User: How can an antibody grip a site made mostly of loops, where charged side chains sit beside prolines and other nonpolar groups?
The target is Lectin A from Photorhabdus laumondii subsp. laumondii: MSDWSGSVPANAENGKSTGLILKQGDTISVVAHGWVKYGRDNVEWAAPDGPVPNNPQPSSIATLVAKIANKKFAIGNGVLHKTVPVDGELILLFNDVPGTFGDNSGEFQVEVIIESRYSPLK
The starting Fv is: VH: EVQLVQSGAEVKKPGSSVKVSCKASGYTFSDSIISWVRQAPGQGLEWMGEIIPVYGTTYYAQKFQGRVTITADESTSTAYMELSSLRSEDTAVYYCARIIYPKRAFDYWGQGTLVTVSS VL: NFMLTQPHSVSESPGKTVTISCTRSSGSIDDRSVQWYQQRPGSAPTTVIYRDSIRLSGVPDRFSGSIDSSSNSASLTISGLKTEDEADYYCQSYDSDSYVYVFGGGTKLTVL

This is the structural model for those sequences.
Amino acid sequence: MSDWSGSVPANAENGKSTGLILKQGDTISVVAHGWVKYGRDNVEWAAPDGPVPNNPQPSSIATLVAKIANKKFAIGNGVLHKTVPVDGELILLFNDVPGTFGDNSGEFQVEVIIESRYSPLK
Amino acid sequence: EVQLVQSGAEVKKPGSSVKVSCKASGYTFSDSIISWVRQAPGQGLEWMGEIIPVYGTTYYAQKFQGRVTITADESTSTAYMELSSLRSEDTAVYYCARIIYPKRAFDYWGQGTLVTVSS
Amino acid sequence: NFMLTQPHSVSESPGKTVTISCTRSSGSIDDRSVQWYQQRPGSAPTTVIYRDSIRLSGVPDRFSGSIDSSSNSASLTISGLKTEDEADYYCQSYDSDSYVYVFGGGTKLTVL
Repeated sequence: MSDWSGSVPANAENGKSTGLILKQGDTISVVAHGWVKYGRDNVEWAAPDGPVPNNPQPSSIATLVAKIANKKFAIGNGVLHKTVPVDGELILLFNDVPGTFGDNSGEFQVEVIIESRYSPLK
Repeated sequence: EVQLVQSGAEVKKPGSSVKVSCKASGYTFSDSIISWVRQAPGQGLEWMGEIIPVYGTTYYAQKFQGRVTITADESTSTAYMELSSLRSEDTAVYYCARIIYPKRAFDYWGQGTLVTVSS
Repeated sequence: NFMLTQPHSVSESPGKTVTISCTRSSGSIDDRSVQWYQQRPGSAPTTVIYRDSIRLSGVPDRFSGSIDSSSNSASLTISGLKTEDEADYYCQSYDSDSYVYVFGGGTKLTVL
């Protein structure tokens, strides 16, 4: 059913390579679930949508994102029928502050579906 | 390179107000929390409050509630701290600092702004 | 909420090792991470230790941080002391119950 499924570790500073090579104009859908720890404090849990508890938060920090050609795109708990904006391998990342991944633990479970491939007439 | 650059030193009279600026560069300002910390001469660090610029949400230490106003301008990547009804004990160096969110630690500090309150 | 208590001053000779303590007044030191900041005379603070024991980029590995649950304290240890280490040192935690940043009172390190 999915074109890729797997886990995205919270401590992987370079993210998880999916092996899916995307082209601008492709359409994908992603769903994610699970809990990660972004520190040892008993309140430092995150869902793919971000940290818990529910204080107002900056935009994409400590959320699940897609990285394609070193550009980041919001994923959170999921995206539906998202048009791929640039060419590159799909990398999935817990978007924490650089240099702070060392005390993170756990992983998200993520599924990716390629809904359509851009196909220029040639 | 992350930098926080603050406005220059100020001399103020009791009862007046001061507004200190903190211009951020080298990162996406909307992803940040900016906090303000002061240090009176010969004293330690004292947290005053913070802002989440993308929402305009502020939190203030109880000691400063009602006298401090923290704001941000995303278009210039600048945070501001205004302290009103100044007294001599408000003489201090005022620092802005970036919060490592969600981990609630400071990673980069401004150079500090000396505010002297004297008659 | 809680307080963090530091010694007012410590001193030690160049090349030696010093430890600066940070003791939490109520609740467990294990409940909140501890950061350490260095402030040289006339300068802004800089972050040395993040999350108990993680050095920020550019911080020499002779700086280390630790937690001691039995004494309810955190420690900053500086080995191979250099004269440039002479500074004030502050510990800090975040109190998520009160939404406040708690600083220790600071420790003046003198390198004799």

Advisor: It must cover nonpolar surface while giving buried charges new partners in place of water. All structures and binding outcomes here are computed predictions, not measurements. Binder residues carry H: or L: for the heavy or light chain, numbered sequentially along each; target residues have no prefix.

User: In CDR-H1, H:Asp31 hydrogen-bonds to Ser59 and touches Ile61. What does H:p.Asp31Arg do?

Advisor: It is predicted to be harmless, with no gain, so the starting design remains the incumbent, the best so far. Arginine rests against Ser59, suggesting that the old hydrogen bond is dispensable.

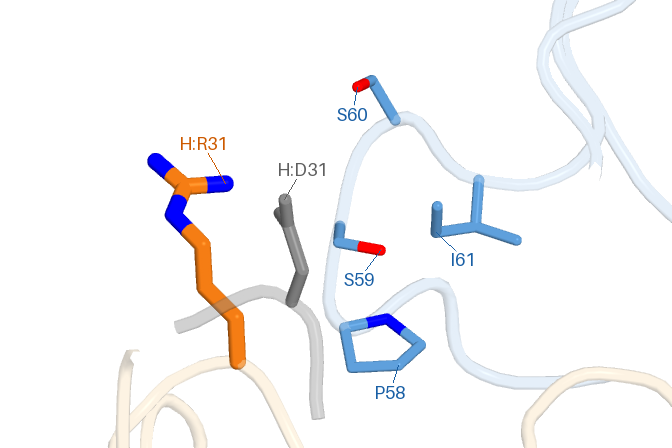
H:p.Asp31Arg near Ser59 and Ile61, with the old side chain gray, the new one orange and target residues blue. Throughout, dashed lines are the polar contacts of just the one model drawn; some don't hold up in repeat predictions, and the text doesn't count them.

User: What about H:p.Tyr55Leu + H:p.Tyr101Gly + L:p.Asp52Ser? Both tyrosines touch Pro58, H:Tyr55 also hydrogen-bonds to the Gln57 backbone, and L:Asp52 pairs with Arg40.

Advisor: The set is predicted to be harmful. No reliable binding arrangement emerges. Losing aromatic packing and a salt bridge could explain that, though their costs cannot be separated.

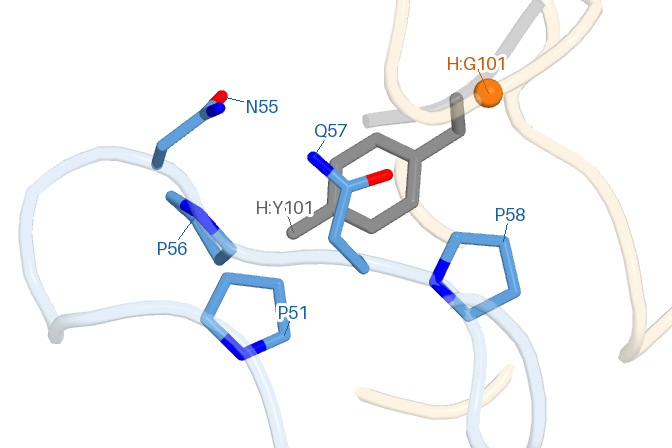
H:p.Tyr101Gly beside Pro51, Pro56 and Pro58.

User: L:Ser96 in CDR-L3 grazes Val43. How does L:p.Ser96His fare?

Advisor: Harmful, according to the prediction. The binder's placement becomes uncertain, and the contacts do not explain why.

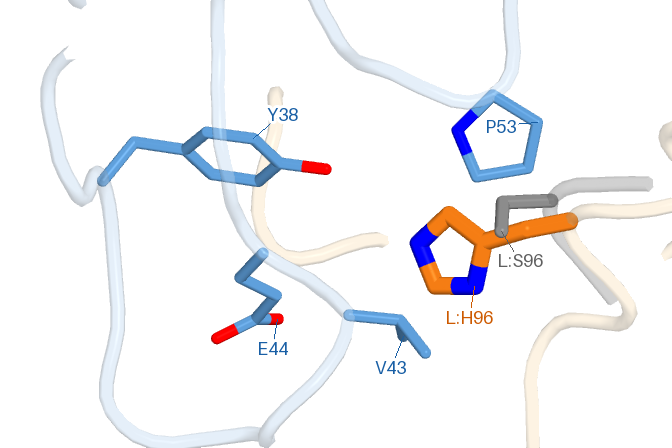
L:p.Ser96His near Val43 and Glu44, with the old binder laid onto the new pose.

User: And H:p.Ile100Val + L:p.Asp30Gly + L:p.Ile54Leu? H:Ile100 touches Val97, the L:Asp30 backbone bonds to Arg40, and L:Ile54 brushes Asp103.

Advisor: This round is predicted to be harmful and yields no trustworthy complex. A shorter side chain facing Val97 may contribute, but that substitution is not isolated.

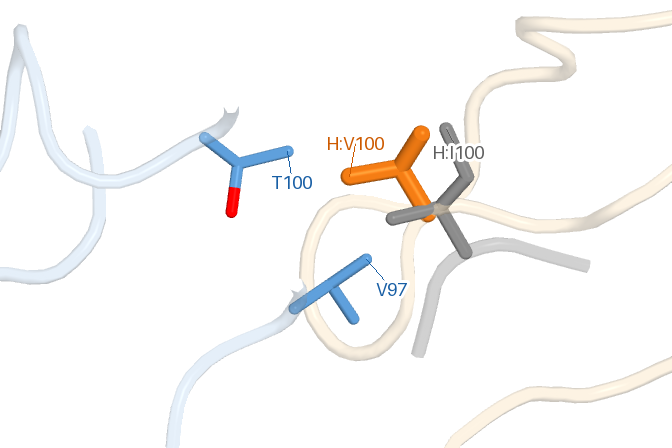
H:p.Ile100Val beside Val97 and Thr100.

User: What of H:p.Asp31Arg + H:p.Ala105Ile + L:p.Arg32Lys? H:Asp31 meets Ser59 and Ile61, H:Ala105 in CDR-H3 lacks a steady partner, and L:Arg32 in CDR-L1 hydrogen-bonds to Arg40 and Asn42.

Advisor: Predicted to be very helpful, all three enter the incumbent. H:Arg31 lies against Pro58 and Ser59, H:Ile105 reaches Val97, and L:Lys32 forms a salt bridge with Asp41, which loses its hydrogen bonds to L:Ser33. Added nonpolar contact and charge pairing are plausible causes, since H:Arg31 alone makes little difference.

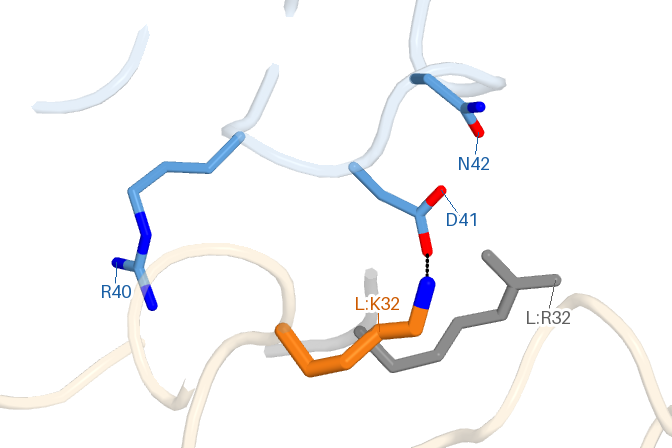
L:p.Arg32Lys with Arg40, Asp41 and Asn42.

User: From there, what does H:p.Arg31Asp + L:p.Asp30Gly + L:p.Lys32Arg do? H:Arg31 and L:Lys32 have those contacts, and the L:Asp30 backbone still bonds to Arg40.

Advisor: The predicted effect is harmful. Both light-chain positions keep their partners, but H:Asp31 touches only Pro58, and packing against Asp96 and Thr100 thins elsewhere. Those losses may be responsible.

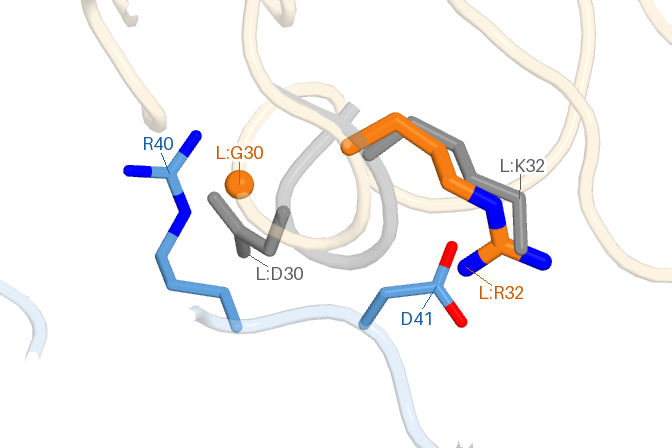
L:p.Lys32Arg + L:p.Asp30Gly beside Arg40 and Asp41.

User: And L:p.Asp30Gly alone, at that Arg40 contact?

Advisor: It is predicted to be harmless, and the incumbent stays. Glycine keeps the hydrogen bond, which uses the backbone and so presumably needs no side chain.

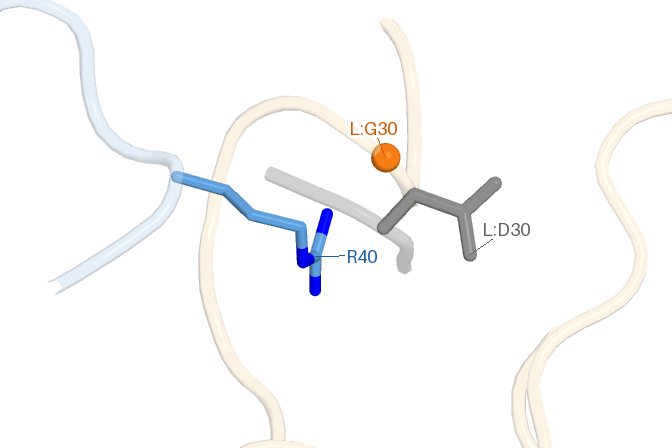
L:p.Asp30Gly beside Arg40.

User: How about H:p.Ser32Phe + L:p.Asp30Gly + L:p.Ser96His? H:Ser32 has no stable target contact, L:Asp30 bonds to Arg40, and L:Ser96 now hydrogen-bonds to Asp41.

Advisor: Together they are predicted to be helpful and are carried forward. L:His96 settles against Asp41 and Val43, L:Gly30 keeps the backbone bond, and H:Phe32 finds no lasting partner. Since histidine alone fares worse in the starting design, its effect may depend on its surroundings, or phenylalanine may help indirectly.

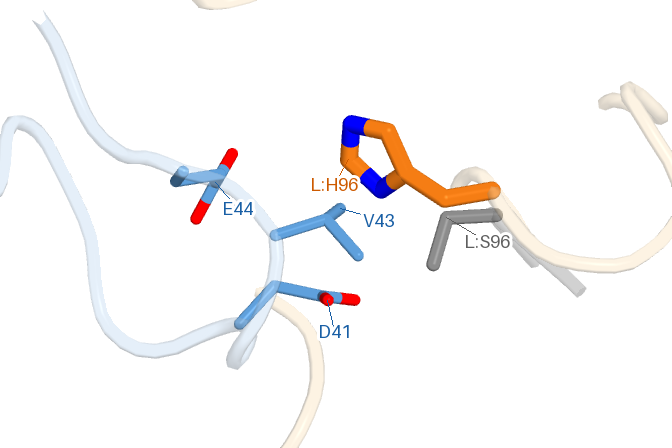
L:p.Ser96His with Asp41, Val43 and Glu44.

User: Consider H:p.Tyr55Gln + H:p.Ile100Leu + L:p.Ile54Thr. H:Tyr55 in CDR-H2 covers Pro56 and Gln57, bonding to the latter's backbone; H:Ile100 skims Ile61 and Val97; L:Ile54 touches Thr100.

Advisor: These are predicted to be very harmful. The binder shifts: H:Gln55 bonds to the Pro56 backbone, H:Leu100 meets Val97, and L:Thr54 loses contact. H:Ile52 and H:Tyr101 leave Pro58, so disrupted packing may outweigh the new contacts.

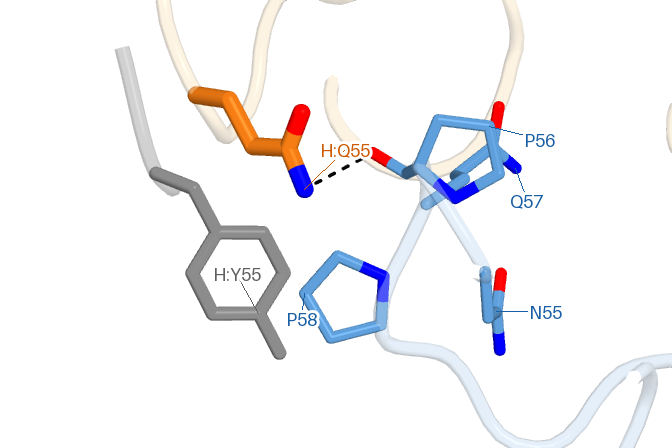
H:p.Tyr55Gln beside Pro56, Gln57 and Pro58.

User: H:Ile33 makes no steady target contact. Does H:p.Ile33Ala matter?

Advisor: It is predicted to be slightly helpful and joins the incumbent. Alanine also stays off the target, but H:Ile52 and H:Tyr101 gain contact with Pro56, while H:Tyr55 trades Pro56 for Pro58. A smaller residue perhaps lets these side chains settle.

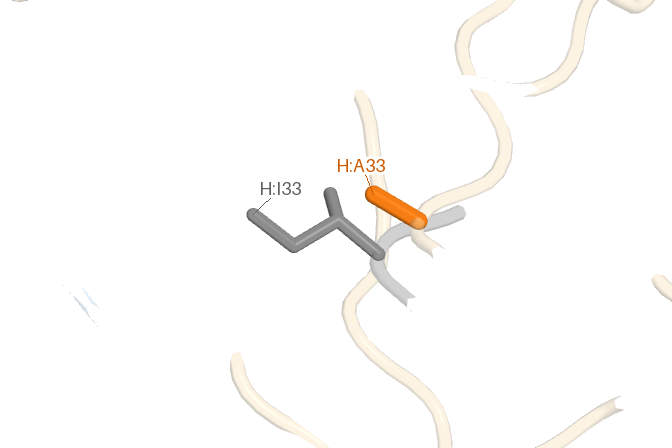
H:p.Ile33Ala, with no target residue close enough to draw.

User: L:Lys32 pairs with Asp41. What happens with L:p.Lys32Arg?

Advisor: The swap is harmless in the prediction, and lysine stays. Arginine keeps the salt bridge and adds a backbone bond to Arg40, suggesting that either positive side chain serves.

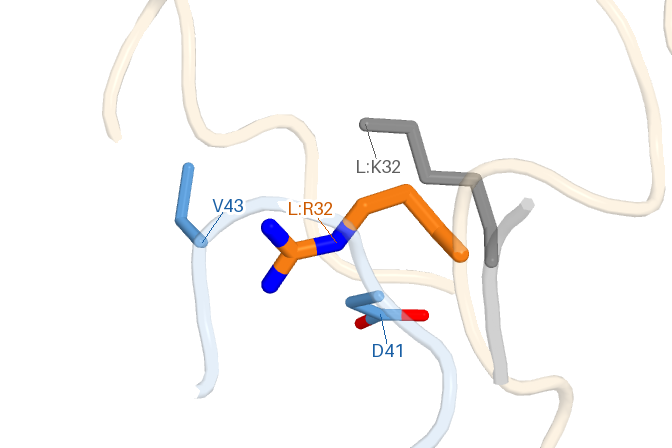
L:p.Lys32Arg near Asp41 and Val43.

User: And H:p.Phe32Asn + H:p.Pro102Met + L:p.Tyr50Asn? H:Phe32 lacks a regular partner, H:Pro102 in CDR-H3 nestles among Tyr38, Pro51, Ile61 and Ala62, and framework residue L:Tyr50 touches Thr100.

Advisor: This combination is predicted to be very harmful, leaving no dependable pose. Flexible methionine may fit poorly where the compact proline ring sits, though the two lost aromatics could also matter.

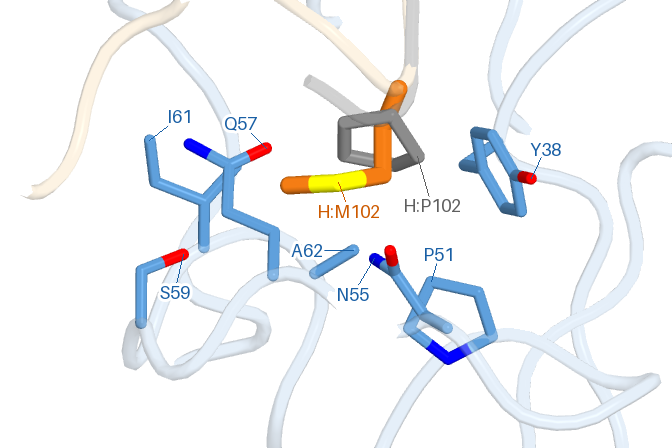
H:p.Pro102Met among Tyr38, Pro51, Ile61 and Ala62.

User: What about H:p.Arg31Asp + H:p.Pro102Gly + L:p.His96Asp? H:Arg31 bonds to the Pro58 backbone and touches Ser59, H:Pro102 occupies that same hollow, and L:His96 meets Asp41 and Val43.

Advisor: A very harmful result is predicted. The complex is too uncertain to read, but glycine would leave the hollow unfilled, and L:Asp96 might repel the target's Asp41.

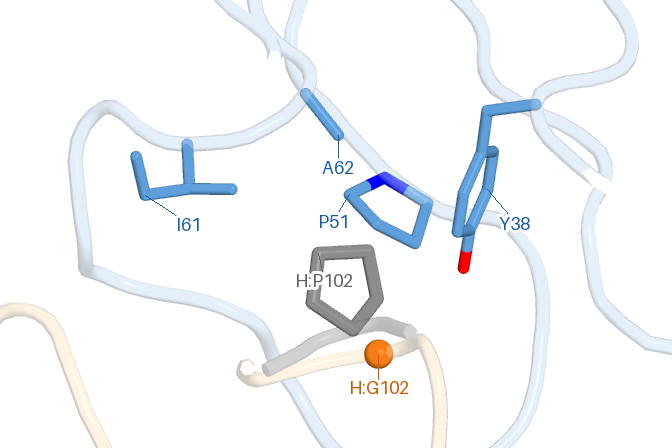
H:p.Pro102Gly with Tyr38, Pro51, Ile61 and Ala62.

User: And H:p.Pro102Ile + L:p.Ile54Arg + L:p.His96Phe? H:Pro102 and L:His96 have the same partners, while L:Ile54 just reaches Gly99.

Advisor: The round is predicted to be very harmful, with no credible placement. Branched isoleucine may not reproduce proline's shape or backbone constraint, although every replacement of this proline comes with other substitutions.

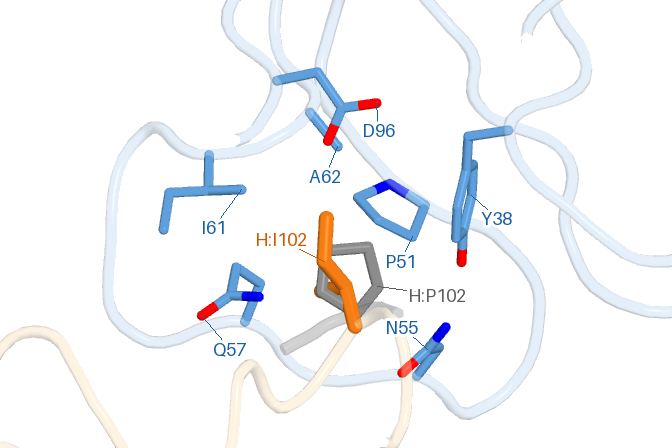
H:p.Pro102Ile near Tyr38, Pro51, Ile61 and Ala62.

User: Which design comes out best, and what does this target want?

Advisor: The best is the incumbent from the tenth round: VH: EVQLVQSGAEVKKPGSSVKVSCKASGYTFSRFAISWVRQAPGQGLEWMGEIIPVYGTTYYAQKFQGRVTITADESTSTAYMELSSLRSEDTAVYYCARIIYPKRIFDYWGQGTLVTVSS VL: NFMLTQPHSVSESPGKTVTISCTRSSGSIGDKSVQWYQQRPGSAPTTVIYRDSIRLSGVPDRFSGSIDSSSNSASLTISGLKTEDEADYYCQSYDHDSYVYVFGGGTKLTVL

It carries H:p.Asp31Arg + H:p.Ser32Phe + H:p.Ile33Ala + H:p.Ala105Ile + L:p.Asp30Gly + L:p.Arg32Lys + L:p.Ser96His. It is predicted to be far better than the start, with a confidently modelled interface.

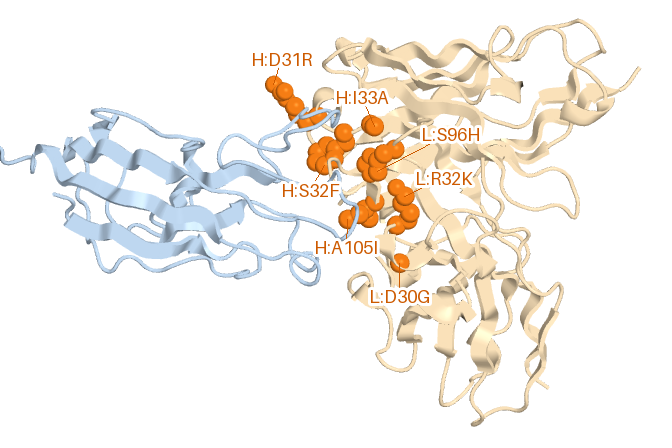
The final complex, with the target pale blue, the binder pale orange and side chains that differ from the start as orange spheres.

The predictions favor nonpolar and aromatic cover for Pro56 and Pro58 from H:Ile52, H:Tyr55 and H:Tyr101, with compact H:Pro102 against Tyr38, Pro51, Ile61 and Ala62. They also favor complementary charges: lysine or arginine at L:32 for Asp41, and L:Asp52 for Arg40. H:Lys103 pairs with Asp96 and Asp103, and L:Arg51 with Glu44 and Asp103, though neither is varied.

H:Arg31, H:Phe32, H:Ile105 and L:His96 are favored only as parts of combinations, alanine is slightly preferred at H:33, and L:30 appears to need only its backbone. On the evidence of grouped substitutions, the predictions argue against replacing H:Pro102, stripping the interface tyrosines or returning aspartate to H:31.